The target is a RusA-like crossover junction endodeoxyribonuclease from an unclassified Caudoviricetes virus.

Target sequence: MSDYTFELPIYGMIKQTKSNRNAAMTFNWCRAAKCWTYDEAKKKFKKHMEPQIKQFDPIDLKIRIKYVYYAKRKGTDLDNFVSVVKKFFQDSLSEHGFIPDDNTSYIIKSSEEYGGIDRDNPRVMAYITIVE

Starting minibinder: SEEDEKDLNKLIKIVTKIIKKNADEDFTEKEVEELINFVTKFIKKAFKNEKAKKQLKAILKDYEEQEGSEEAEEEFMTQIFMLYLIMKLQQ

Predicted starting complex, target first:
């Protein structure tokens, strides 16, 4: 049983204009090169995670994180998605103040596993356990 | 190789088509061209890395199996963008 659970987006965290076909981690699949920057993607992810992270009081304890990803479709190599989402999430935990730092002093172990297919809600679940 | 160049050309053509199809009227023709050039340069750079090339070929194969849907186009561009982010993480 985990102490904290977070739902991390893979696709579609874009503000809708009319339809749900907006890009996932592209966050507006926008039509300009500057929207394709690493910093912009990280900023949008951090903003998306703020409500989930800020509902909890900060901790000053070591943690382990288990990532379980649910793929949209069979046969797609999703290692790319998991590695990006993991990095952005751990940065977000620190930058929103949930933990003092996202280095190995506080996030002492992480693991990733495949959770199966969920076509309607592809995502990465993050399960945090306090280690002391 | 000859097959690698064929796949590279396909990727570039698909990216160009998708970007032009989805360009907002608020963007100038110059801005659209700049985005196409940016993504094209990235794809060419990624094709020189064996791991990234393998992933680009898989992305192309998945797209060709689903050709003609807006969902396939969105996923194709999303996967390329995610590969770009991964390569930036490794800098």
């Amino acid at each position: 049983m985990s102490d904290y659970t977070f739902e991390l987006p893979i696709y579609g965290m874009i503000k809708q204009t009319k339809s749900n076909r907006n890009a996932a981690m592209t966050f507006n699949w926008c039509r300009a090169a500057k929207c394709w920057t690493y910093d912009e993607a990280k900023k949008k992810f951090k903003k998306h995670m703020e409500p989930q992270i800020k509902q909890f009081d900060p901790i000053d304890l070591k943690i382990r994180i288990k990532y379980v990803y649910y793929a949209k479709r069979k046969g797609t190599d999703l290692d790319n998605f998991v590695s990006v989402v993991k990095k952005f999430f751990q940065d977000s935990l620190s930058e929103h103040g949930f933990i003092p730092d996202d280095n190995t002093s506080y996030i002492i172990k992480s693991s990733e596993e495949y959770g199966g297919i969920d076509r309607d809600n592809p995502r990465v679940m993050a399960y945090i356990t306090i280690v002391e | 190789s000859e097959e690698d160049e064929k796949d590279l050309n396909k990727l570039i053509k698909i990216v160009t088509k998708i970007i032009k199809k989805n360009a907002d009227e608020d963007f100038t023709e110059k801005e659209v061209e700049e985005l196409i050039n940016f993504v094209t340069k990235f794809i060419k750079k990624a094709f020189k890395n064996e791991k990234a090339k393998k992933q680009l070929k898989a992305i192309l194969k998945d797209y060709e199996e689903q050709e003609g849907s807006e969902e396939a186009e969105e996923e194709f561009m999303t996967q390329i963008f995610m590969l770009y982010l991964i390569m930036k993480l490794q800098q």

Every structure and every effect on binding described here comes from computational prediction, not from a laboratory test.

Q: What does Y84H/L85R/K88M in the starting binder do to the interaction with the target?

A: It is predicted to loosen it greatly, and no reliable complex emerges. In the original, the binder's Tyr84 hydrogen-bonds to the backbone of target Trp36, and Lys88 lies against target Tyr38. Leu85 nestles among the target's Tyr38, Ala41, Val84 and Phe88. A charged arginine in that oily patch is the likeliest culprit, though the replacements come together. The starting design remains the template, the best so far, on which the next round builds.

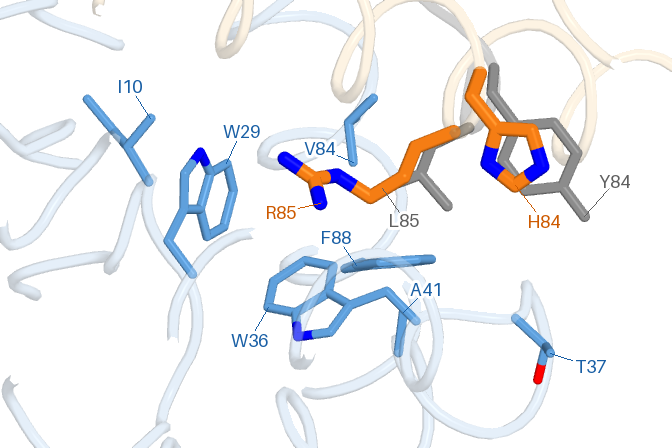
L85R and Y84H near target Trp36, Ala41, Val84 and Phe88, with old side chains gray, new ones orange and target residues blue. Only one of the repeated predictions is pictured each time, with dashes for its possible hydrogen bonds; the text follows the consensus of the predictions, so the two can differ.

Q: If E71W/M82I went into the binder, would the complex be more or less stable?

A: Much less stable, by prediction, with no trustworthy placement of the binder. Both positions lie in its fourth helix, where Glu71 forms a salt bridge with target Lys72 and Met82 rests on the target's Met25, Phe81 and Val84. Tryptophan cannot supply the charge, and branched isoleucine may fit poorly where flexible methionine sits. Neither is kept.

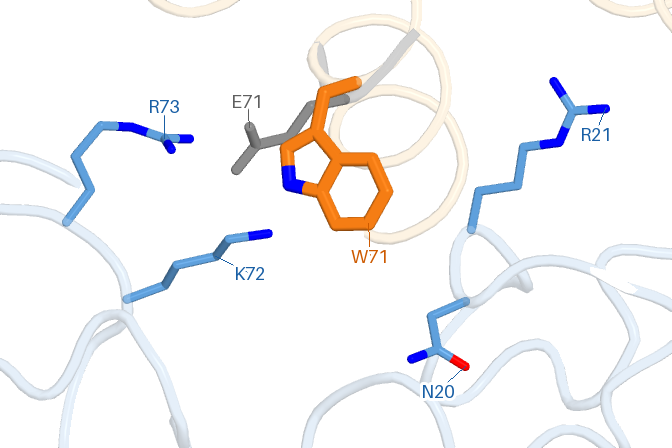
E71W, laid onto the earlier design's pose, near target Lys72 and Arg73.

Q: Where does the E75S/M82W variant stand relative to the template?

A: About level in predicted binding. Serine gives up the salt bridge from binder Glu75 to target Arg73. Trp82 leaves the target's Met25 but reaches its Ile10, Met13 and Val85, and hydrogen-bonds to the Ile10 backbone. Gain and loss may cancel, and there appears to be room for a large ring here. The template stays.

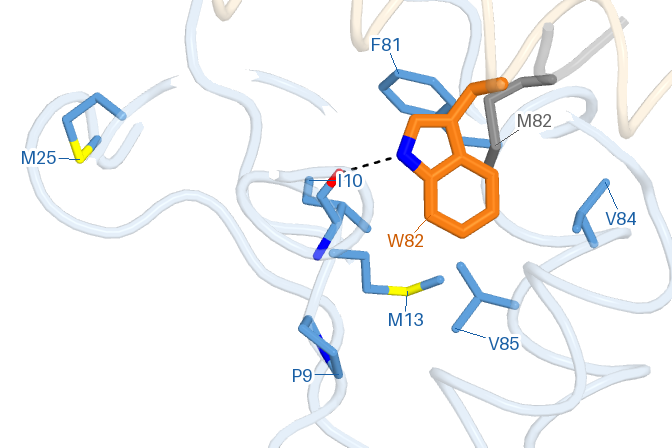
M82W among target Ile10, Met13, Met25, Phe81, Val84 and Val85.

Q: How does the L35F/L89M variant bind compared with the template?

A: More tightly, the model predicts. In the binder's second helix, Leu35 touches the target's Arg31, Ala33 and Trp36. Phenylalanine keeps these and adds target Phe27 and Ala32, while Met89 has the same target neighbors as the leucine it replaces: Tyr38, Val84 and Lys87. The broader ring plausibly explains the gain, which comes despite a lost salt bridge between binder Asp24 and target Arg31. Both replacements enter the template.

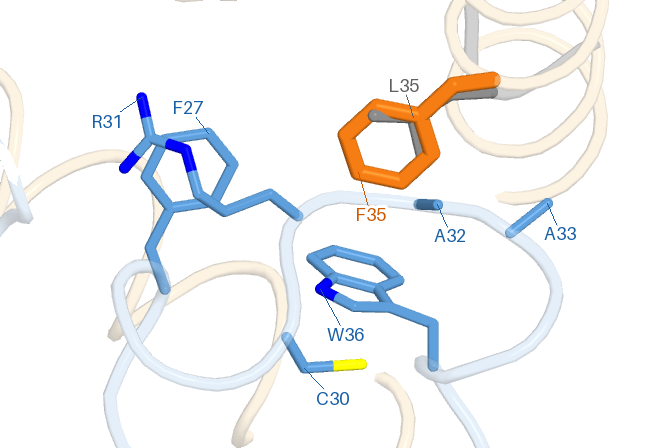
L35F beside target Phe27, Arg31, Ala32, Ala33 and Trp36.

Q: Does Q66S/Y84L compromise recognition of the target?

A: No, predicted recognition is about the same. Ser66, in the binder's third helix, loses the glutamine's contact with target Arg73. Leu84 only grazes target Trp36 and lacks the tyrosine's hydrogen bond. The binder shifts, however, and its Gln55 and Glu75 find hydrogen bonds to the target's Asp77 and Tyr11, which may compensate. The template is unchanged.

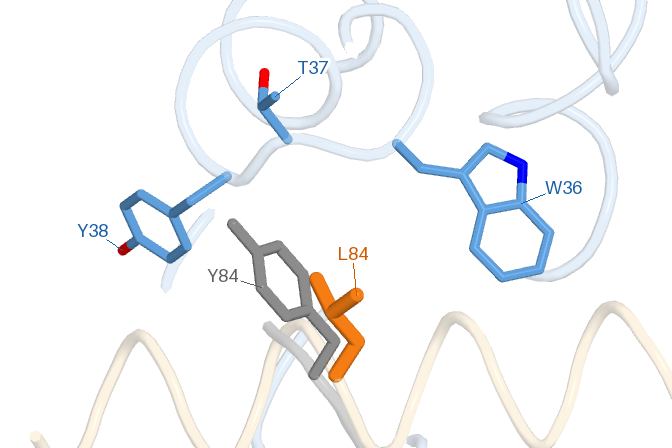
Y84L next to target Trp36, Thr37 and Tyr38.

Q: What does E70D/F81M do to the interaction?

A: It loosens the predicted interaction. Binder position 70 makes no lasting contact with either acid. Binder Phe81 lies against the target's Trp29, Trp36 and Ala41, and methionine keeps the tryptophans but loses Ala41, suggesting that the ring fills this space better. The binder's Glu71 and Glu75 also lose their salt bridges, although Glu74 picks up target Lys72. The pair is dropped.

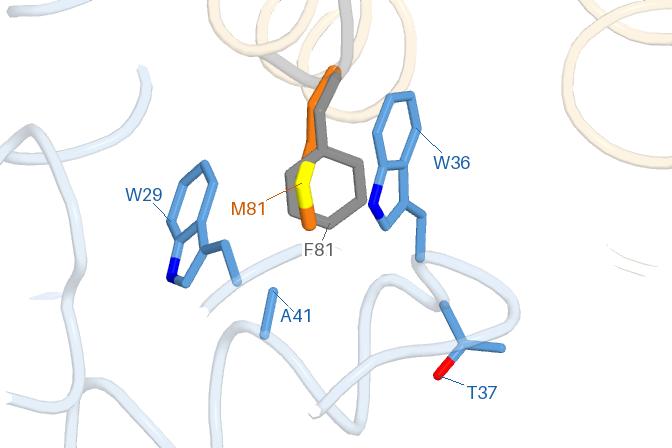
F81M with target Trp29, Trp36, Thr37 and Ala41.

Q: With E74L/I80R in the binder, would the complex be more or less stable?

A: Far less stable in the prediction, which settles on no dependable arrangement. In the template, binder Glu74 only brushes the target's Ile14 and Thr26, whereas Ile80 sits against target Trp36. Putting a charge into that hydrophobic contact seems the greater disturbance, but this round cannot separate the two. Neither goes forward.

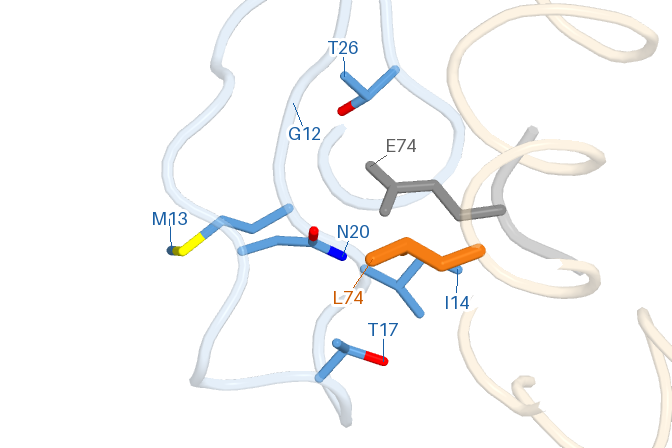
E74L, overlaid on the earlier design's pose, near target Ile14 and Thr26.

Q: Where does E75S/K88Y stand against the template?

A: Behind it in predicted binding. Binder Glu75 pairs with the target's Lys72 and Arg73 and touches its Tyr11; serine manages only a hydrogen bond to Arg73. Tyr88 meets target Tyr38 just as lysine does, and the binder shifts. The lost charge may matter more here than in the third round, where Trp82 could offset it. We keep the template.

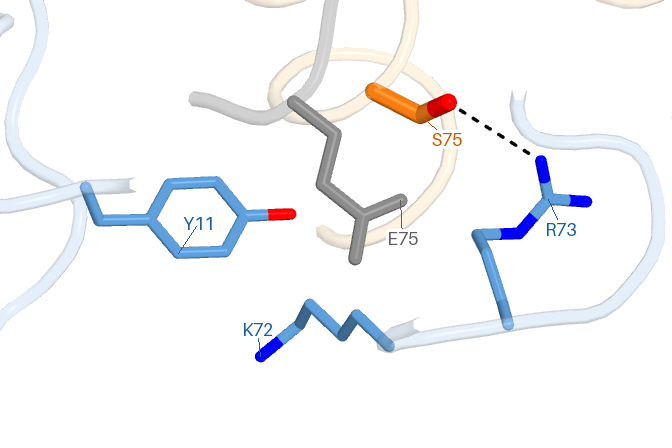
E75S facing target Tyr11, Lys72 and Arg73.

Q: How does N22Y/F35H bind compared with the template?

A: About equally well, as modelled. In the binder's first helix, Tyr22 trades the asparagine's contacts with target Phe27 and Arg31 for target Met25. His35 also loses Phe27 and Arg31, but stays against the target's Ala32, Ala33 and Trp36 and hydrogen-bonds to that tryptophan. A smaller, polar ring thus seems acceptable here. The template holds.

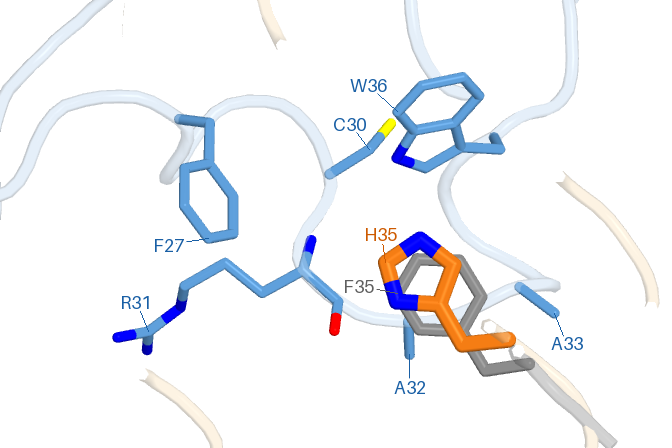
F35H beside target Phe27, Arg31, Ala32, Ala33 and Trp36.

Q: Does A58T/E75D/T78E compromise recognition?

A: No, recognition is predicted to improve. Binder position 58 moves its contact from target Thr76 to target Leu78, which the binder's Gln79 now touches too. Asp75, though shorter than glutamate, keeps the salt bridges to the target's Lys72 and Arg73, and Glu78 leans on target Tyr11 as threonine does. Closer packing around Leu78 and extra negative charge near a basic loop could both help, but no single replacement can claim the credit. All three join the template.

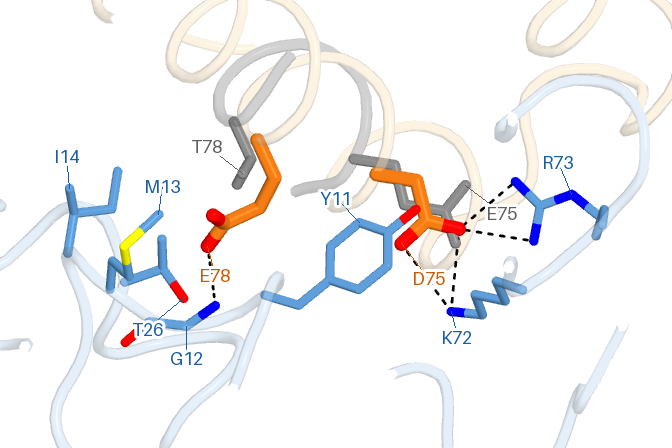
T78E and E75D near target Tyr11, Gly12, Lys72 and Arg73.

Q: What does A23W/I59L/E71D do to the interaction?

A: It loosens it sharply in the prediction. Trp23, in a binder loop, merely skims target Ala24, where alanine makes no lasting contact. Leu59 loses the isoleucine's hold on target Leu78, and Asp71 loses the glutamate's salt bridge to target Lys72. Small changes of shape and length may be enough to undo these contacts. None is retained.

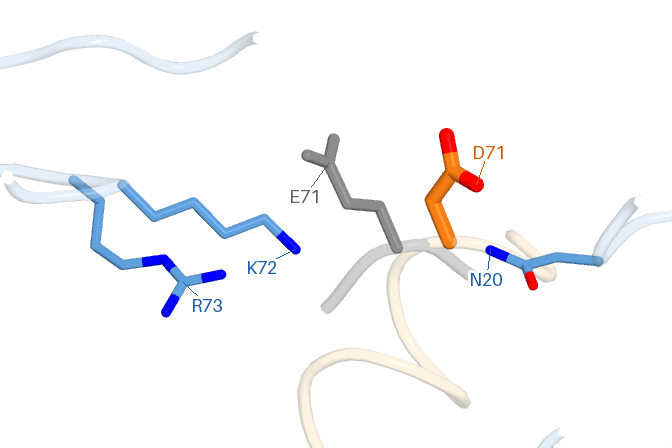
E71D near target Asn20, Lys72 and Arg73.

Q: If E78L/F81E went in, would the complex be more or less stable?

A: It is expected to be much less stable, and the model cannot place the binder with confidence. Leucine removes the acid beside target Tyr11. Glutamate puts a charge where binder Phe81 contacts the target's Ile14, Trp36 and Ala41. Burying a carboxylate is usually costly, and together with the methionine result this suggests that position 81 suits a hydrophobic ring. The template stands.

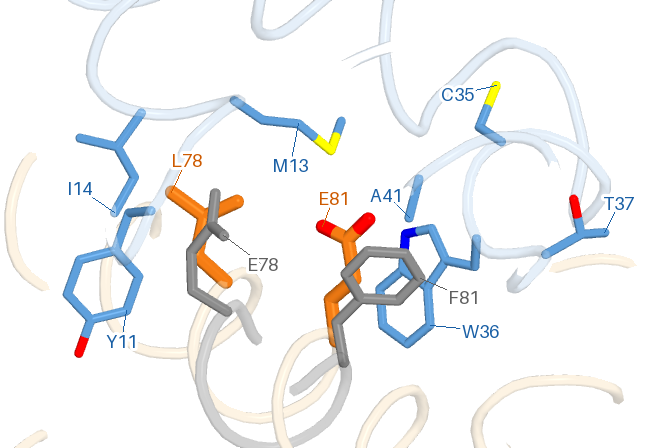
E78L and F81E near target Tyr11, Ile14, Trp36 and Ala41.

Q: Where does D26E/Q79H stand relative to the template?

A: Ahead of it, by prediction. Binder loop position 26 has no lasting target contact before or after. Gln79 touches the target's Thr76, Leu78 and Phe81; histidine gives up Phe81 but both rests against and hydrogen-bonds to target Tyr11. Nearby, binder Met82 gains target Tyr11 and Leu78, and binder Gln55 hydrogen-bonds to target Asn80. A ring that can both pack and hydrogen-bond is the probable source of the gain. This variant becomes the template.

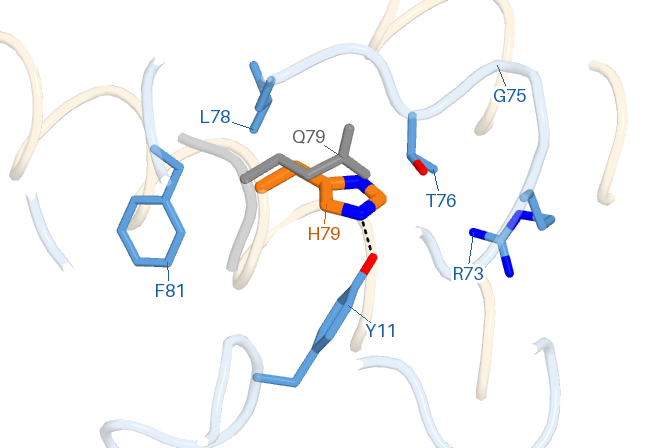
Q79H among target Tyr11, Thr76, Leu78 and Phe81.

Q: How does E71D/E74K bind compared with the template?

A: Far more weakly, according to the model. Asp71 again fails to bridge to target Lys72, and Lys74 loses the glutamate's contact with target Met25. The hydrogen bond from binder Glu78 to the backbone of target Gly12 also disappears. Aspartate may be too short at position 71, and a new positive charge may sit badly near the target's basic residues. Both are discarded.

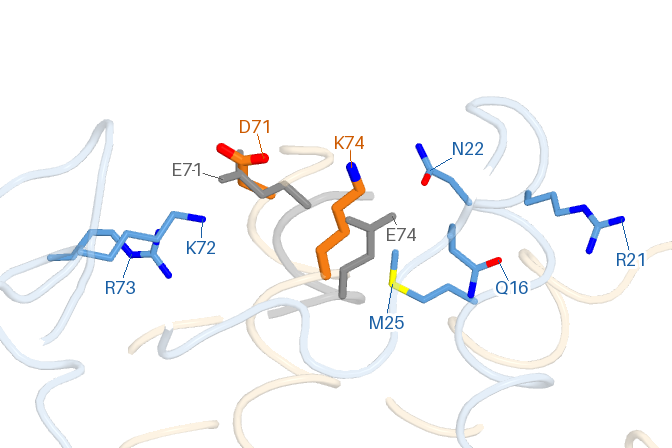
E74K and E71D near target Arg21, Met25, Lys72 and Arg73.

Q: Does I18T/H79D compromise recognition?

A: Yes, predicted recognition suffers severely. Thr18 loses only the isoleucine's glancing contact with target Trp29. Binder Asp79 keeps a hydrogen bond to target Tyr11 and even gains salt bridges to the target's Lys72 and Arg73. Yet the histidine's packing against target Tyr11, Thr76 and Leu78 is gone, the binder shifts, and its Gln55 lets go of target Leu78 and Asn80. The new salt bridges apparently cannot repay these losses, and the template stays.

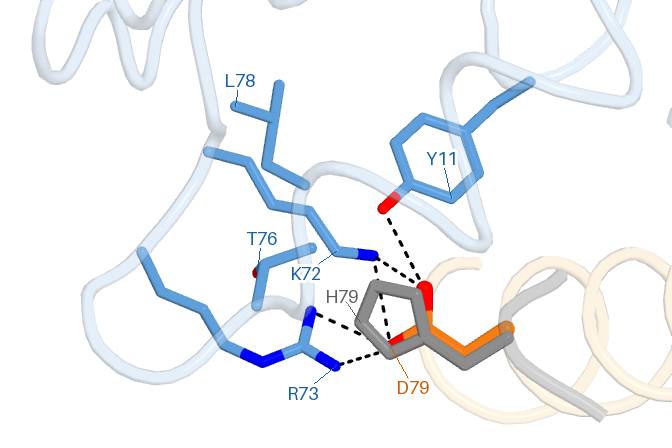
H79D with target Tyr11, Lys72, Arg73, Thr76 and Leu78.

Q: What does F27M/Q55I/D62L do to the interaction?

A: It is predicted to loosen it. In the binder's loop, Met27 scarcely reaches target Arg31, whereas phenylalanine covers Cys30 and Arg31. In the third helix, Ile55 touches target Phe81 but cannot make the glutamine's hydrogen bonds to target Asn80 and the Asp77 backbone. Leu62 forfeits a salt bridge to target Arg73. This stretch seems to prefer polar partners, though the blame may be shared. None is adopted.

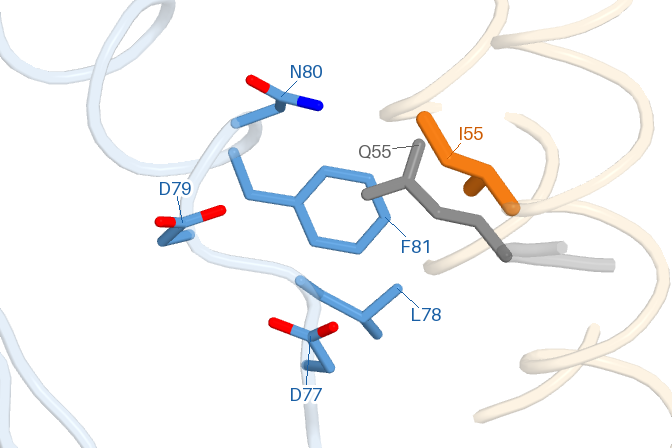
Q55I beside target Asp77, Leu78, Asn80 and Phe81.

Q: With K6E/K54R/H79D, would the complex be more or less stable?

A: Much less stable, as computed. Binder positions 6 and 54 stay clear of the target throughout. Asp79 bridges to target Arg73 but loses the histidine's contacts with target Tyr11, Thr76 and Leu78, and binder Gln55 again parts from target Asn80. Seeing the same fall with different companion replacements strengthens the case against aspartate here. The template is kept.

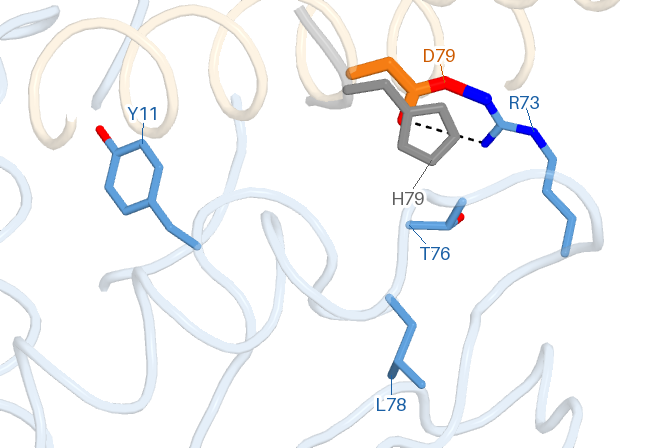
H79D near target Tyr11, Arg73, Thr76 and Leu78.

The best design overall is the template from round thirteen, carrying D26E/L35F/A58T/E75D/T78E/Q79H/L89M. It has a confidently modelled interface and is predicted to bind far better than the start.

Final sequence: SEEDEKDLNKLIKIVTKIIKKNADEEFTEKEVEEFINFVTKFIKKAFKNEKAKKQLKTILKDYEEQEGSEEAEEDFMEHIFMLYLIMKMQQ

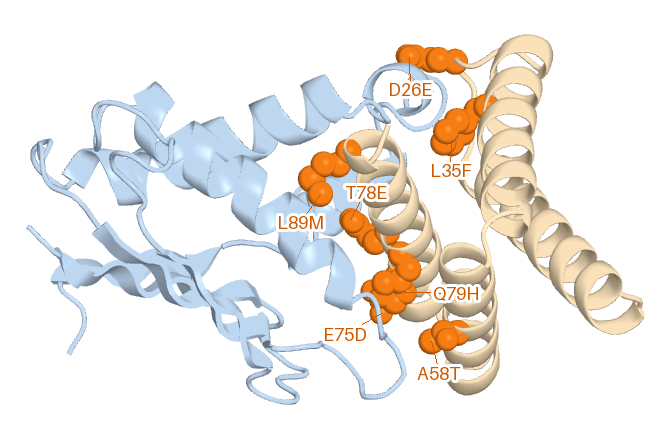
The whole final complex, with the target pale blue, the binder pale orange and side chains that differ from the start as orange spheres.

What, then, does this target want? The predictions favor a hydrophobic face, carried mainly by the binder's second and fourth helices. Binder Phe35, Phe38, Val39, Met77, Ile80, Phe81 and Tyr84 surround target Trp36, with rings favored at 35 and 81. Leu85 and Met89 cover the target's Tyr38 and Val84, while position 82 accepts methionine or, apparently, tryptophan.

Beside that face, the predictions favor histidine at binder position 79, against target Tyr11 and Leu78, and a hydrogen-bonding glutamine at 55, toward target Asp77 and Asn80. The target's Lys72 and Arg73 are best met by acids: aspartate at 62, the longer glutamate at 71, and either at 75.

Since replacements are always tested in groups, the warnings are inferences too. The predictions argue against charges at binder positions 80, 81 and 85, against shortening Glu71 or stripping acids from its neighborhood, and against trading the packing of His79 for a salt bridge.